The target is a MarR family transcriptional regulator from Deinococcus.

Target sequence: MSVLTTRADRVAALLSQHPTQAFTATELSTTLGDLTPDQCRVAADLLVDAGRAERRLSTRAEVRRRSSEYLLPQVQA

Starting antibody Fv: VH: QVQLQQSGAELVKPGASVKLSCTPSGFTLIYHSNQWVKQRPEQGLEWIGRIFPAFNDIKYDPKFQGKATITADTSSNTAYLQLSSLTSEDTAVYYCASVKSYYDEGRAFNYWGQGTTVTVSS VL: DIEMTQSPSSLGVSVGEKVTMSCKSSQNLFYGNSNKNYLAWYQQKPGQSPKLLIYWGSNRYSGVPDRFTGTGSGTDFTLTISSVKAEDLAVYYCQQNSPTSWTFGAGTKLELK

In silico complex, binder last:
């Protein structure tokens, strides 16, 4: 198991604990505590490429413009 | 240049199994979704399934459960499709395809192999 | 399971004519969190592998001529060729590619008169 896939699984577990919340890479980093924002971004992007997460541009006022945020894949309503 | 090189044509007997291969050049398989598609003569495209090797994450269309087995060997950078208990219904061209990036190109199949013809005859 | 229905099954046209073909999904392909339609179109010329034309319902893939236009949202999608060329003889497939699965339509065969 690679370091990247281990980090990705940790991000996925965090997203699963907050199923309606989206996280920027910085928020993932702050919450996990031991990964940099760049490490979280790379790990989260792997989840997106695998279909285990989604990425979107944030519209939240407290998030920097053009920041990506990550969340669980949406199940069709 | 990205290419998906597929193994050569197969002529096989009913009841046998066959294992087809797909080897990308220009990218490593481990972090990409590798897809398999069936096309019977003069028929449409049918999605068989896919593997995301980094997580050993494998999904199949229900119609191919028990018929198809998808694997990958990351050390040889090769994905495989095994078809079991072959019948005349399995005579088809089998394509491998790749999804380069979910967010950039919408989970679409950007790259396609040349196809492998499997002919099942007695 | 998501079913994809394409119509017509075949279509005869002359060079220079405008062509439209339909693709309908049994489920909504528009996802609000991503703000995207998970629908692609492929072209398969005789004896060739399929080629990607359109992704996210309306985005042309690199190298695809601008005479190809994807429109629609949700469950109803259309591929339009504004002025058909002889080289457009092919079968056109739509594909849903929502986060959990992939499903092709049965195809629309374009024949030149």
């Amino acid at each position: 198991m690679s370091v990247l896939t281990t980090r990705a699984d940790r991000v996925a577990a965090l997203l699963s604990q907050h199923p309606t919340q989206a996280f920027t890479a910085t928020e993932l980093s702050t919450t996990l505590g031991d990964l940099t924002p760049d490490q979280c971004r790379v790990a989260a992007d792997l989840l997106v490429d695998a279909g285990r997460a989604e990425r979107r541009l944030s519209t939240r006022a407290e998030v920097r413009r053009r920041s990506s945020e990550y969340l669980l894949p949406q199940v069709q309503a | 240049q990205v290419q998906l090189q597929q193994s050569g044509a197969e002529l096989v007997k009913p009841g046998a199994s066959v294992k087809l291969s797909c080897t990308p050049s220009g990218f490593t398989l481990i972090y990409h979704s590798n897809q398999w598609v069936k096309q019977r003569p003069e028929q449409g495209l049918e999605w068989i399934g896919r593997i995301f090797p980094a997580f050993n994450d494998i999904k199949y269309d229900p119609k191919f459960q028990g018929k198809a087995t998808i694997t990958a060997d990351t050390s040889s950078n090769t994905a495989y499709l095994q078809l079991s208990s072959l019948t005349s219904e399995d005579t088809a061209v089998y394509y491998c395809a790749s999804v380069k990036s979910y967010y950039d190109e919408g989970r679409a199949f950007n790259y396609w192999g040349q196809g492998t013809t499997v002919t099942v005859s007695s | 399971d998501i079913e994809m229905t394409q119509s017509p099954s075949s279509l005869g046209v002359s060079v220079g004519e405008k062509v439209t073909m339909s693709c309908k999904s049994s489920q909504n392909l528009f996802y609000g969190n991503s703000n995207k339609n998970y629908l692609a179109w492929y072209q398969q010329k005789p004896g060739q592998s399929p080629k990607l034309l359109i992704y996210w319902g309306s985005n042309r893939y690199s190298g695809v001529p601008d005479r190809f236009t994807g429109t629609g949202s949700g469950t109803d999608f259309t591929l339009t060729i504004s002025s058909v060329k002889a080289e457009d003889l092919a079968v056109y497939y739509c594909q849903q590619n929502s986060p959990t699965s992939w499903t092709f339509g049965a195809g629309t065969k374009l024949e030149l008169k």

Every structure and binding outcome here is a computed prediction, and none comes from an assay.

The L:F30L mutant looks like neither a better nor a worse predicted binder than the starting design. (H: and L: mark the binder's heavy and light chains, target residues have no prefix, and each chain is numbered sequentially.) In CDR-L1, the phenylalanine has no consistent contact with the target, and the leucine only grazes Q76. Backbone hydrogen bonds from L:N28 to Q76 and from L:N33 to Q74 disappear at no apparent cost. The starting design remains the running best.

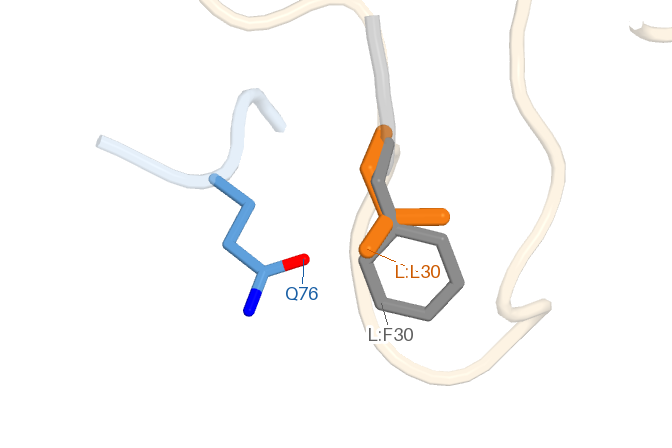
L:F30L beside Q76, with the old side chain in gray, the new one in orange and the target in blue. Throughout, dashed lines are the polar contacts of just the one model drawn; the discussion ignores those that don't recur across predictions.

Modelled in complex with the target, the H:F55Y mutant is seemingly a weaker binder. H:F55, in CDR-H2, nestles among T5, A8, L46, A50 and R52, a largely nonpolar patch. With tyrosine, the binder has no reliable placement on the target. The added hydroxyl may be hard to bury there without a hydrogen-bonding partner.

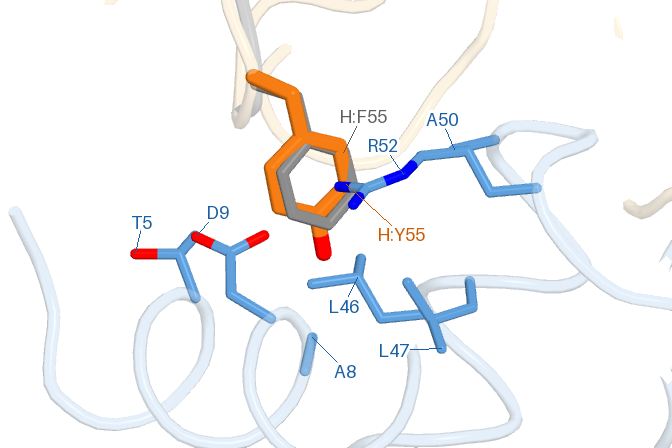
H:F55Y laid onto the earlier pose, among T5, A8, L46, A50 and R52.

If I had to sum up the prediction for H:F52A in a word, it'd be worse. This CDR-H2 ring lies against L46, D49 and A50 on a target helix. Cutting it back to a methyl group leaves the docking uncertain, probably because so much packing surface is gone.

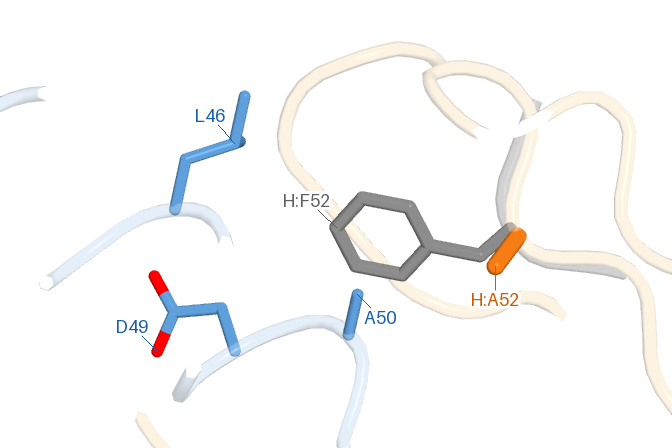
H:F52A laid onto the earlier pose, facing L46, D49 and A50.

The predicted affinity with L:N33E trails that of the running best. The CDR-L1 asparagine rests against L71 and Q74, and its backbone hydrogen-bonds to Q74. The mutant gives no trustworthy complex to inspect, but a negative charge may be unwelcome so near E54.

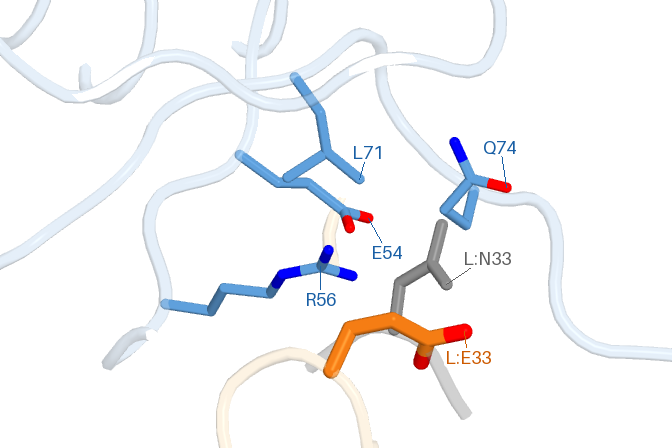
L:N33E with E54, R56, L71 and Q74.

If you make H:Y102F in this binder, predicted binding stays put. The CDR-H3 tyrosine leans on V48, whereas the phenylalanine just brushes D49. The hydroxyl seems dispensable, but removing it gains nothing, so the tyrosine stays.

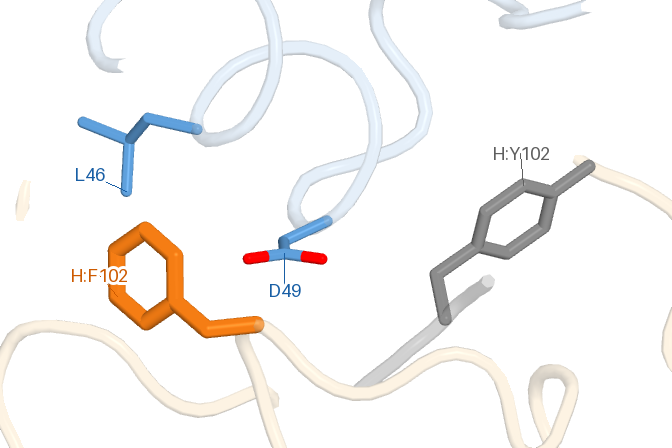
H:Y102F near L46 and D49, with the old binder laid onto the new pose.

The H:A54L mutant looks like a worse binder than the running best in the prediction. This CDR-H2 alanine only skims T5, and with leucine the complex no longer settles into a clear arrangement. A light contact need not mean spare room, and the larger side chain may crowd the target.

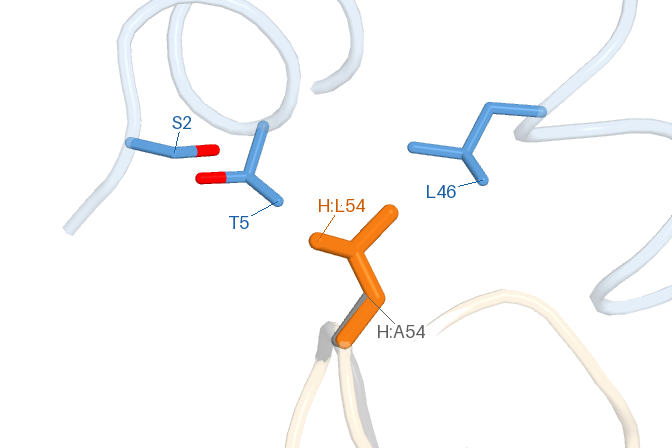
H:A54L laid onto the earlier pose, near S2, T5 and L46.

In the modelled complex, H:F52I seemingly makes a weaker binder. The ring's contacts with L46, D49 and A50 give way to an uncertain binding mode. Isoleucine is hydrophobic too, which suggests that this spot depends on the size and flat face of phenylalanine.

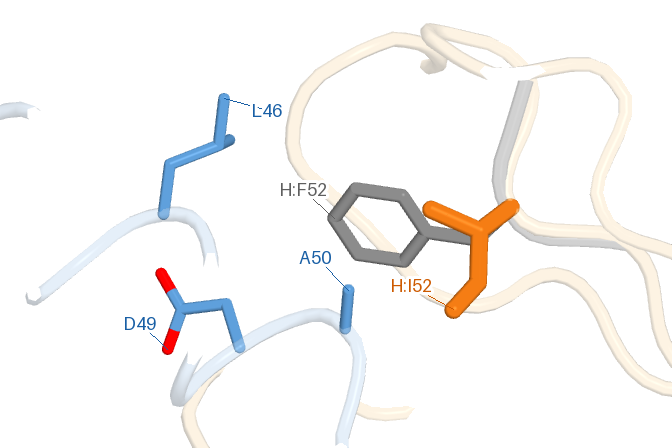
H:F52I laid onto the earlier pose, beside L46, D49 and A50.

In a word, the forecast for H:F55E is worse. A carboxylate replaces the ring that sits among T5, A8, L46, A50 and R52, and no convincing pose emerges. R52 could offer a countercharge, but that presumably cannot repay the lost packing and the cost of stripping water from glutamate.

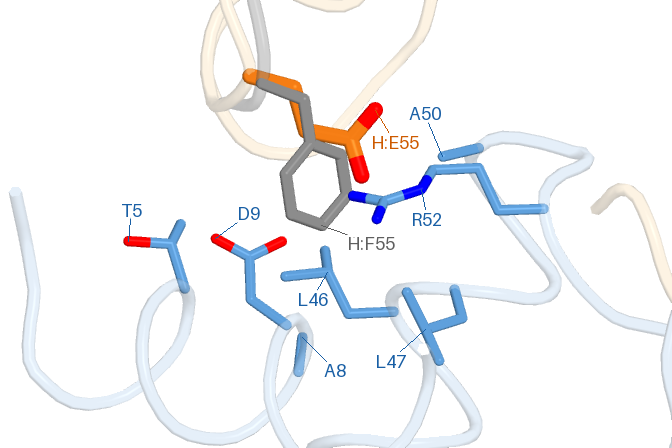
H:F55E laid onto the earlier pose, among T5, A8, D9, L46, A50 and R52.

The computed affinity with H:Y31D falls short of the running best's. In CDR-H1, H:Y31 covers L4 and L46. The mutant cannot be placed with confidence, and a short, charged aspartate is plausibly a poor partner for those leucines.

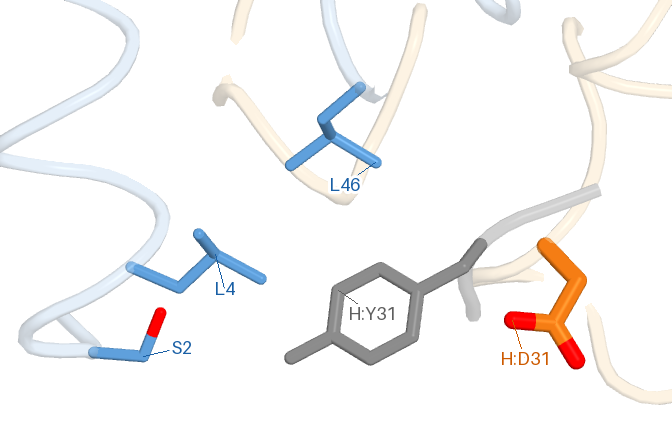
H:Y31D with S2, L4 and L46.

Make H:Y31W instead, and predicted binding goes down. Tryptophan keeps an aromatic surface to offer L4 and L46, yet the docking is again unreliable. The larger ring may fit badly, or the tyrosine hydroxyl may matter.

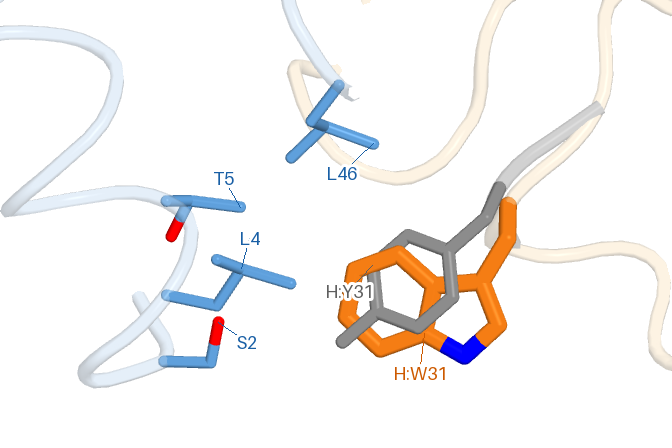
H:Y31W with S2, L4, T5 and L46.

Over on the light chain, the L:Y31L mutant looks like a better predicted binder than the running best. The CDR-L1 tyrosine lies against Q74 and Q76, while leucine keeps only Q74. Elsewhere, H:Y102 gains packing against A50 and G51, and L:Y38 gains a hydrogen bond to E54. The smaller side chain may let the surrounding loops settle closer. This mutant replaces the starting design as the running best.

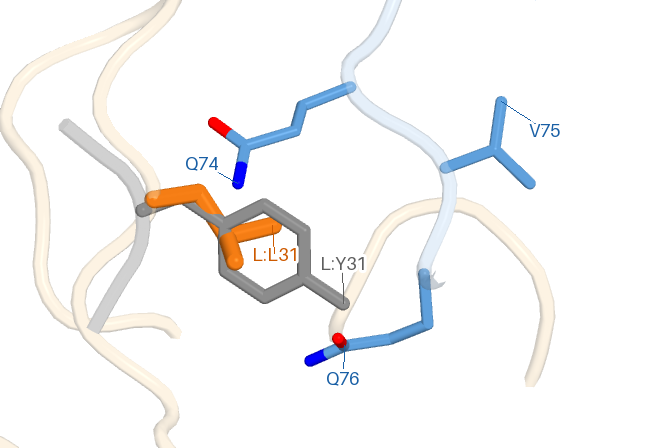
L:Y31L beside Q74, V75 and Q76.

Modelled with the target, the L:Y38A mutant is seemingly no different as a binder. Alanine at this CDR-L1 position gives up the hydrogen bond to E54 and makes no lasting contact. H:Y102 also leaves A50, and L:N33 loses a hydrogen bond to the backbone of L72. A new salt bridge between H:D104 and R55 may offset these losses. The mutation is not kept.

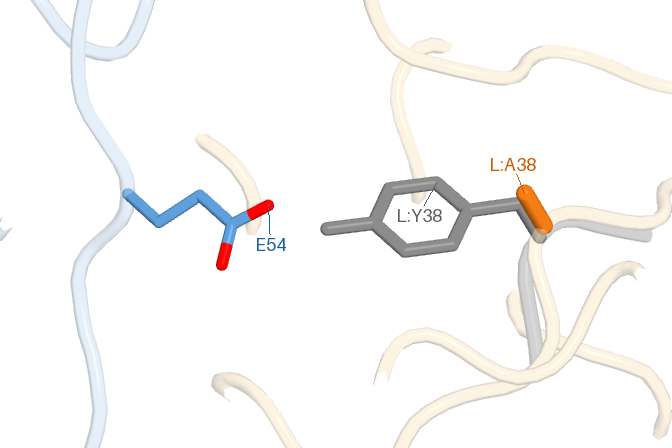
L:Y38A beside E54.

Summing up the prediction for H:Y31F takes two words: far worse. Only the hydroxyl is removed from the ring that covers L4 and L46, yet no dependable pose remains. Together with the aspartate and tryptophan results, this suggests that the position needs both tyrosine's ring and its polar tip.

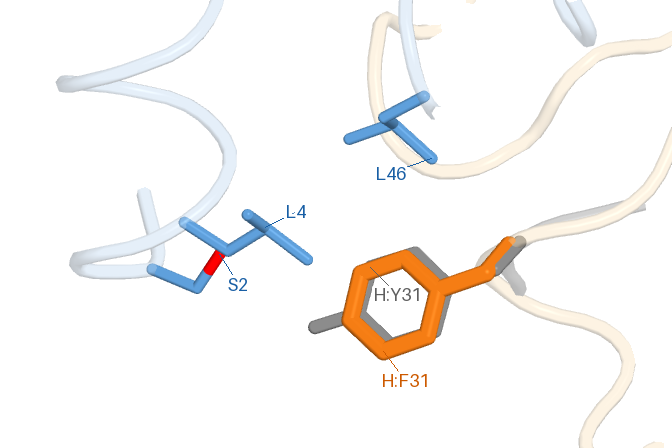
H:Y31F with S2, L4 and L46.

The predicted affinity conferred by H:F109K far exceeds that of the running best. Neither side chain at this CDR-H3 position holds a contact with the target, but the rest of the loop changes its grip. H:K100 forms a salt bridge with D49, the backbone of H:S101 hydrogen-bonds to D49, and H:Y103 settles against V48, while H:Y102 lets go of V48, D49 and A50. The lysine probably acts indirectly, by reshaping the loop. It joins L:Y31L in the running best.

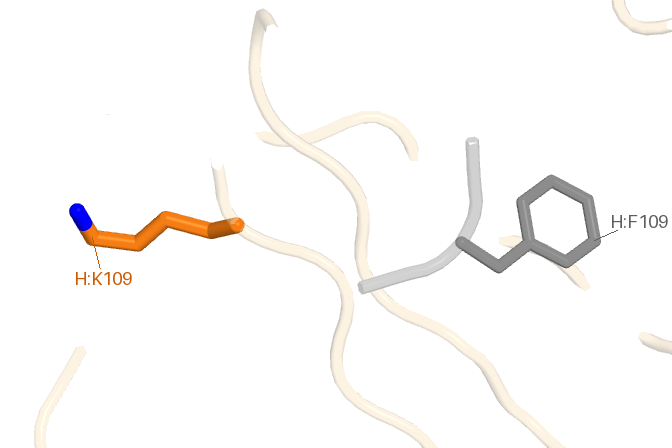
H:F109K with the old binder laid onto the new pose, and no target residue close enough to draw.

If you make L:F30L in this updated binder, predicted binding goes up. Neither residue touches the target consistently. However, H:Y103 now presses against D45 and D49 and hydrogen-bonds to D49. The H:K100 salt bridge is lost, as are the contacts of L:N33 with E54 and the backbone of L72. The contacts don't reveal how the effect reaches CDR-H3, but a mutation that was neutral earlier helps in this background, and it is carried forward.

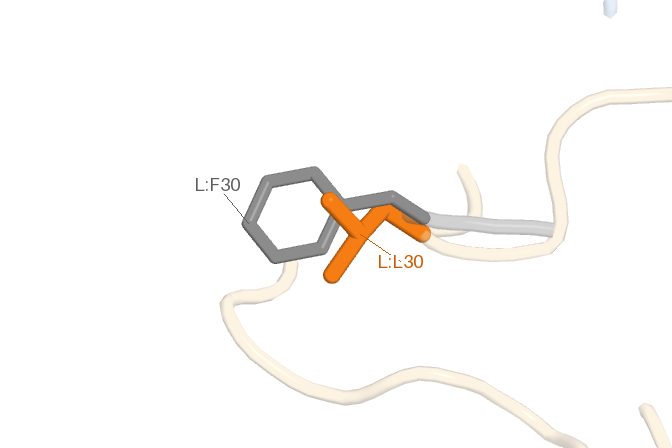
L:F30L with the old binder laid onto the new pose, and no target residue within drawing range.

The H:H32R mutant looks like a worse predicted binder than the running best. Neither histidine nor arginine at this CDR-H1 position engages the target steadily. H:Y103 loses its hold on D45 and D49 and hydrogen-bonds to the backbone of R55, while H:K100 regains its salt bridge with D49. That appears to be a poor trade.

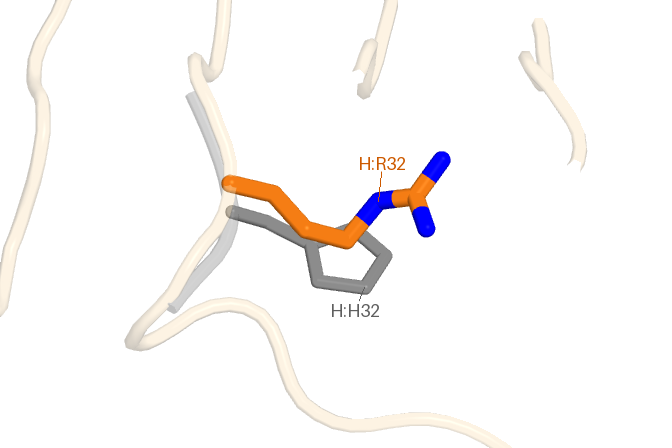
H:H32R, with no target residue near enough to show.

The L:S34N mutant, modelled on the target, is seemingly a weaker binder. The CDR-L1 serine grazes R55, and asparagine extends that faint contact to E54 and R56. L:N33 gains packing and a hydrogen bond with Q74, and H:K100 again pairs with D49. But H:Y103 releases D49, and H:D104 loses a salt bridge with R41. These CDR-H3 losses likely outweigh the gains, and the serine stays.

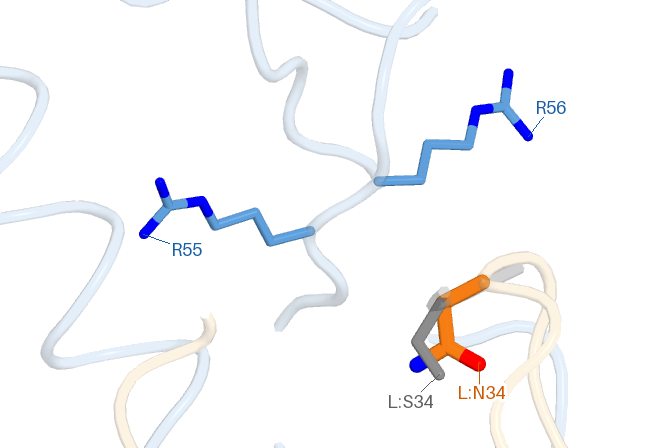
L:S34N beside R55 and R56.

If I had to sum up H:F52S, the computed verdict would be far worse. Where the ring spans L46, D49 and A50, serine reaches only A50, and the binder shifts on the target. H:Y31 loses its packing against L46 and a hydrogen bond to S2, a bond that may explain why tyrosine is preferred there. H:S101 loses its backbone hydrogen bond to D49, and a new one from the backbone of L:N33 to R56 does not compensate. The ring appears to hold its neighbors in position.

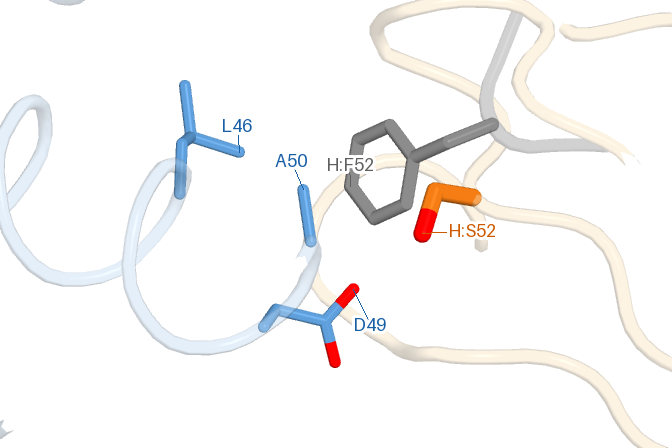
H:F52S with L46, D49 and A50.

The best design overall is L:F30L/L:Y31L/H:F109K. It is predicted to bind far better than the starting design, with a confidently modelled interface.

Final sequence: VH: QVQLQQSGAELVKPGASVKLSCTPSGFTLIYHSNQWVKQRPEQGLEWIGRIFPAFNDIKYDPKFQGKATITADTSSNTAYLQLSSLTSEDTAVYYCASVKSYYDEGRAKNYWGQGTTVTVSS VL: DIEMTQSPSSLGVSVGEKVTMSCKSSQNLLLGNSNKNYLAWYQQKPGQSPKLLIYWGSNRYSGVPDRFTGTGSGTDFTLTISSVKAEDLAVYYCQQNSPTSWTFGAGTKLELK

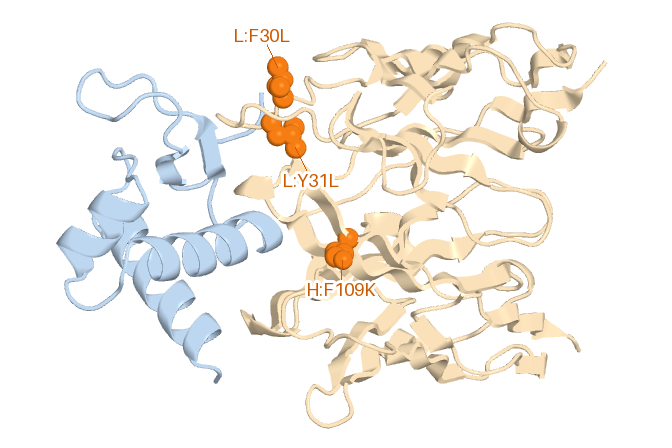
The whole final complex, with the target in pale blue, the binder in pale orange and the side chains changed by L:F30L/L:Y31L/H:F109K as orange spheres.

Against this target, the predictions favor well-fitted aromatic rings on the nonpolar helical surface around L46 and A50. That means phenylalanine at H:52 and H:55, and tyrosine at H:31, where it covers L4 and L46 and hydrogen-bonds to S2. Beside that core they favor polar contacts from CDR-H3: H:Y103 lying across D45, V48, D49 and R55, hydrogen bonds to D49 from H:Y103 and the H:S101 backbone, and an acidic H:D104 pairing with R41 and R55. H:R50 and L:N35 add hydrogen bonds to the target backbone at A50 and L57 respectively, and L:P99 rests on G51.

The predicted gains come from the edge of the interface or behind it, with leucines at L:30 and L:31 and lysine at H:109, and they can depend on which other mutations are present. The predictions argue against shrinking H:F52, adding polarity at H:F55, replacing H:Y31, putting a bulky leucine at H:A54 or placing an acid at L:N33. They also disfavor changes that pull H:Y103 off D49, even when a salt bridge forms in its place.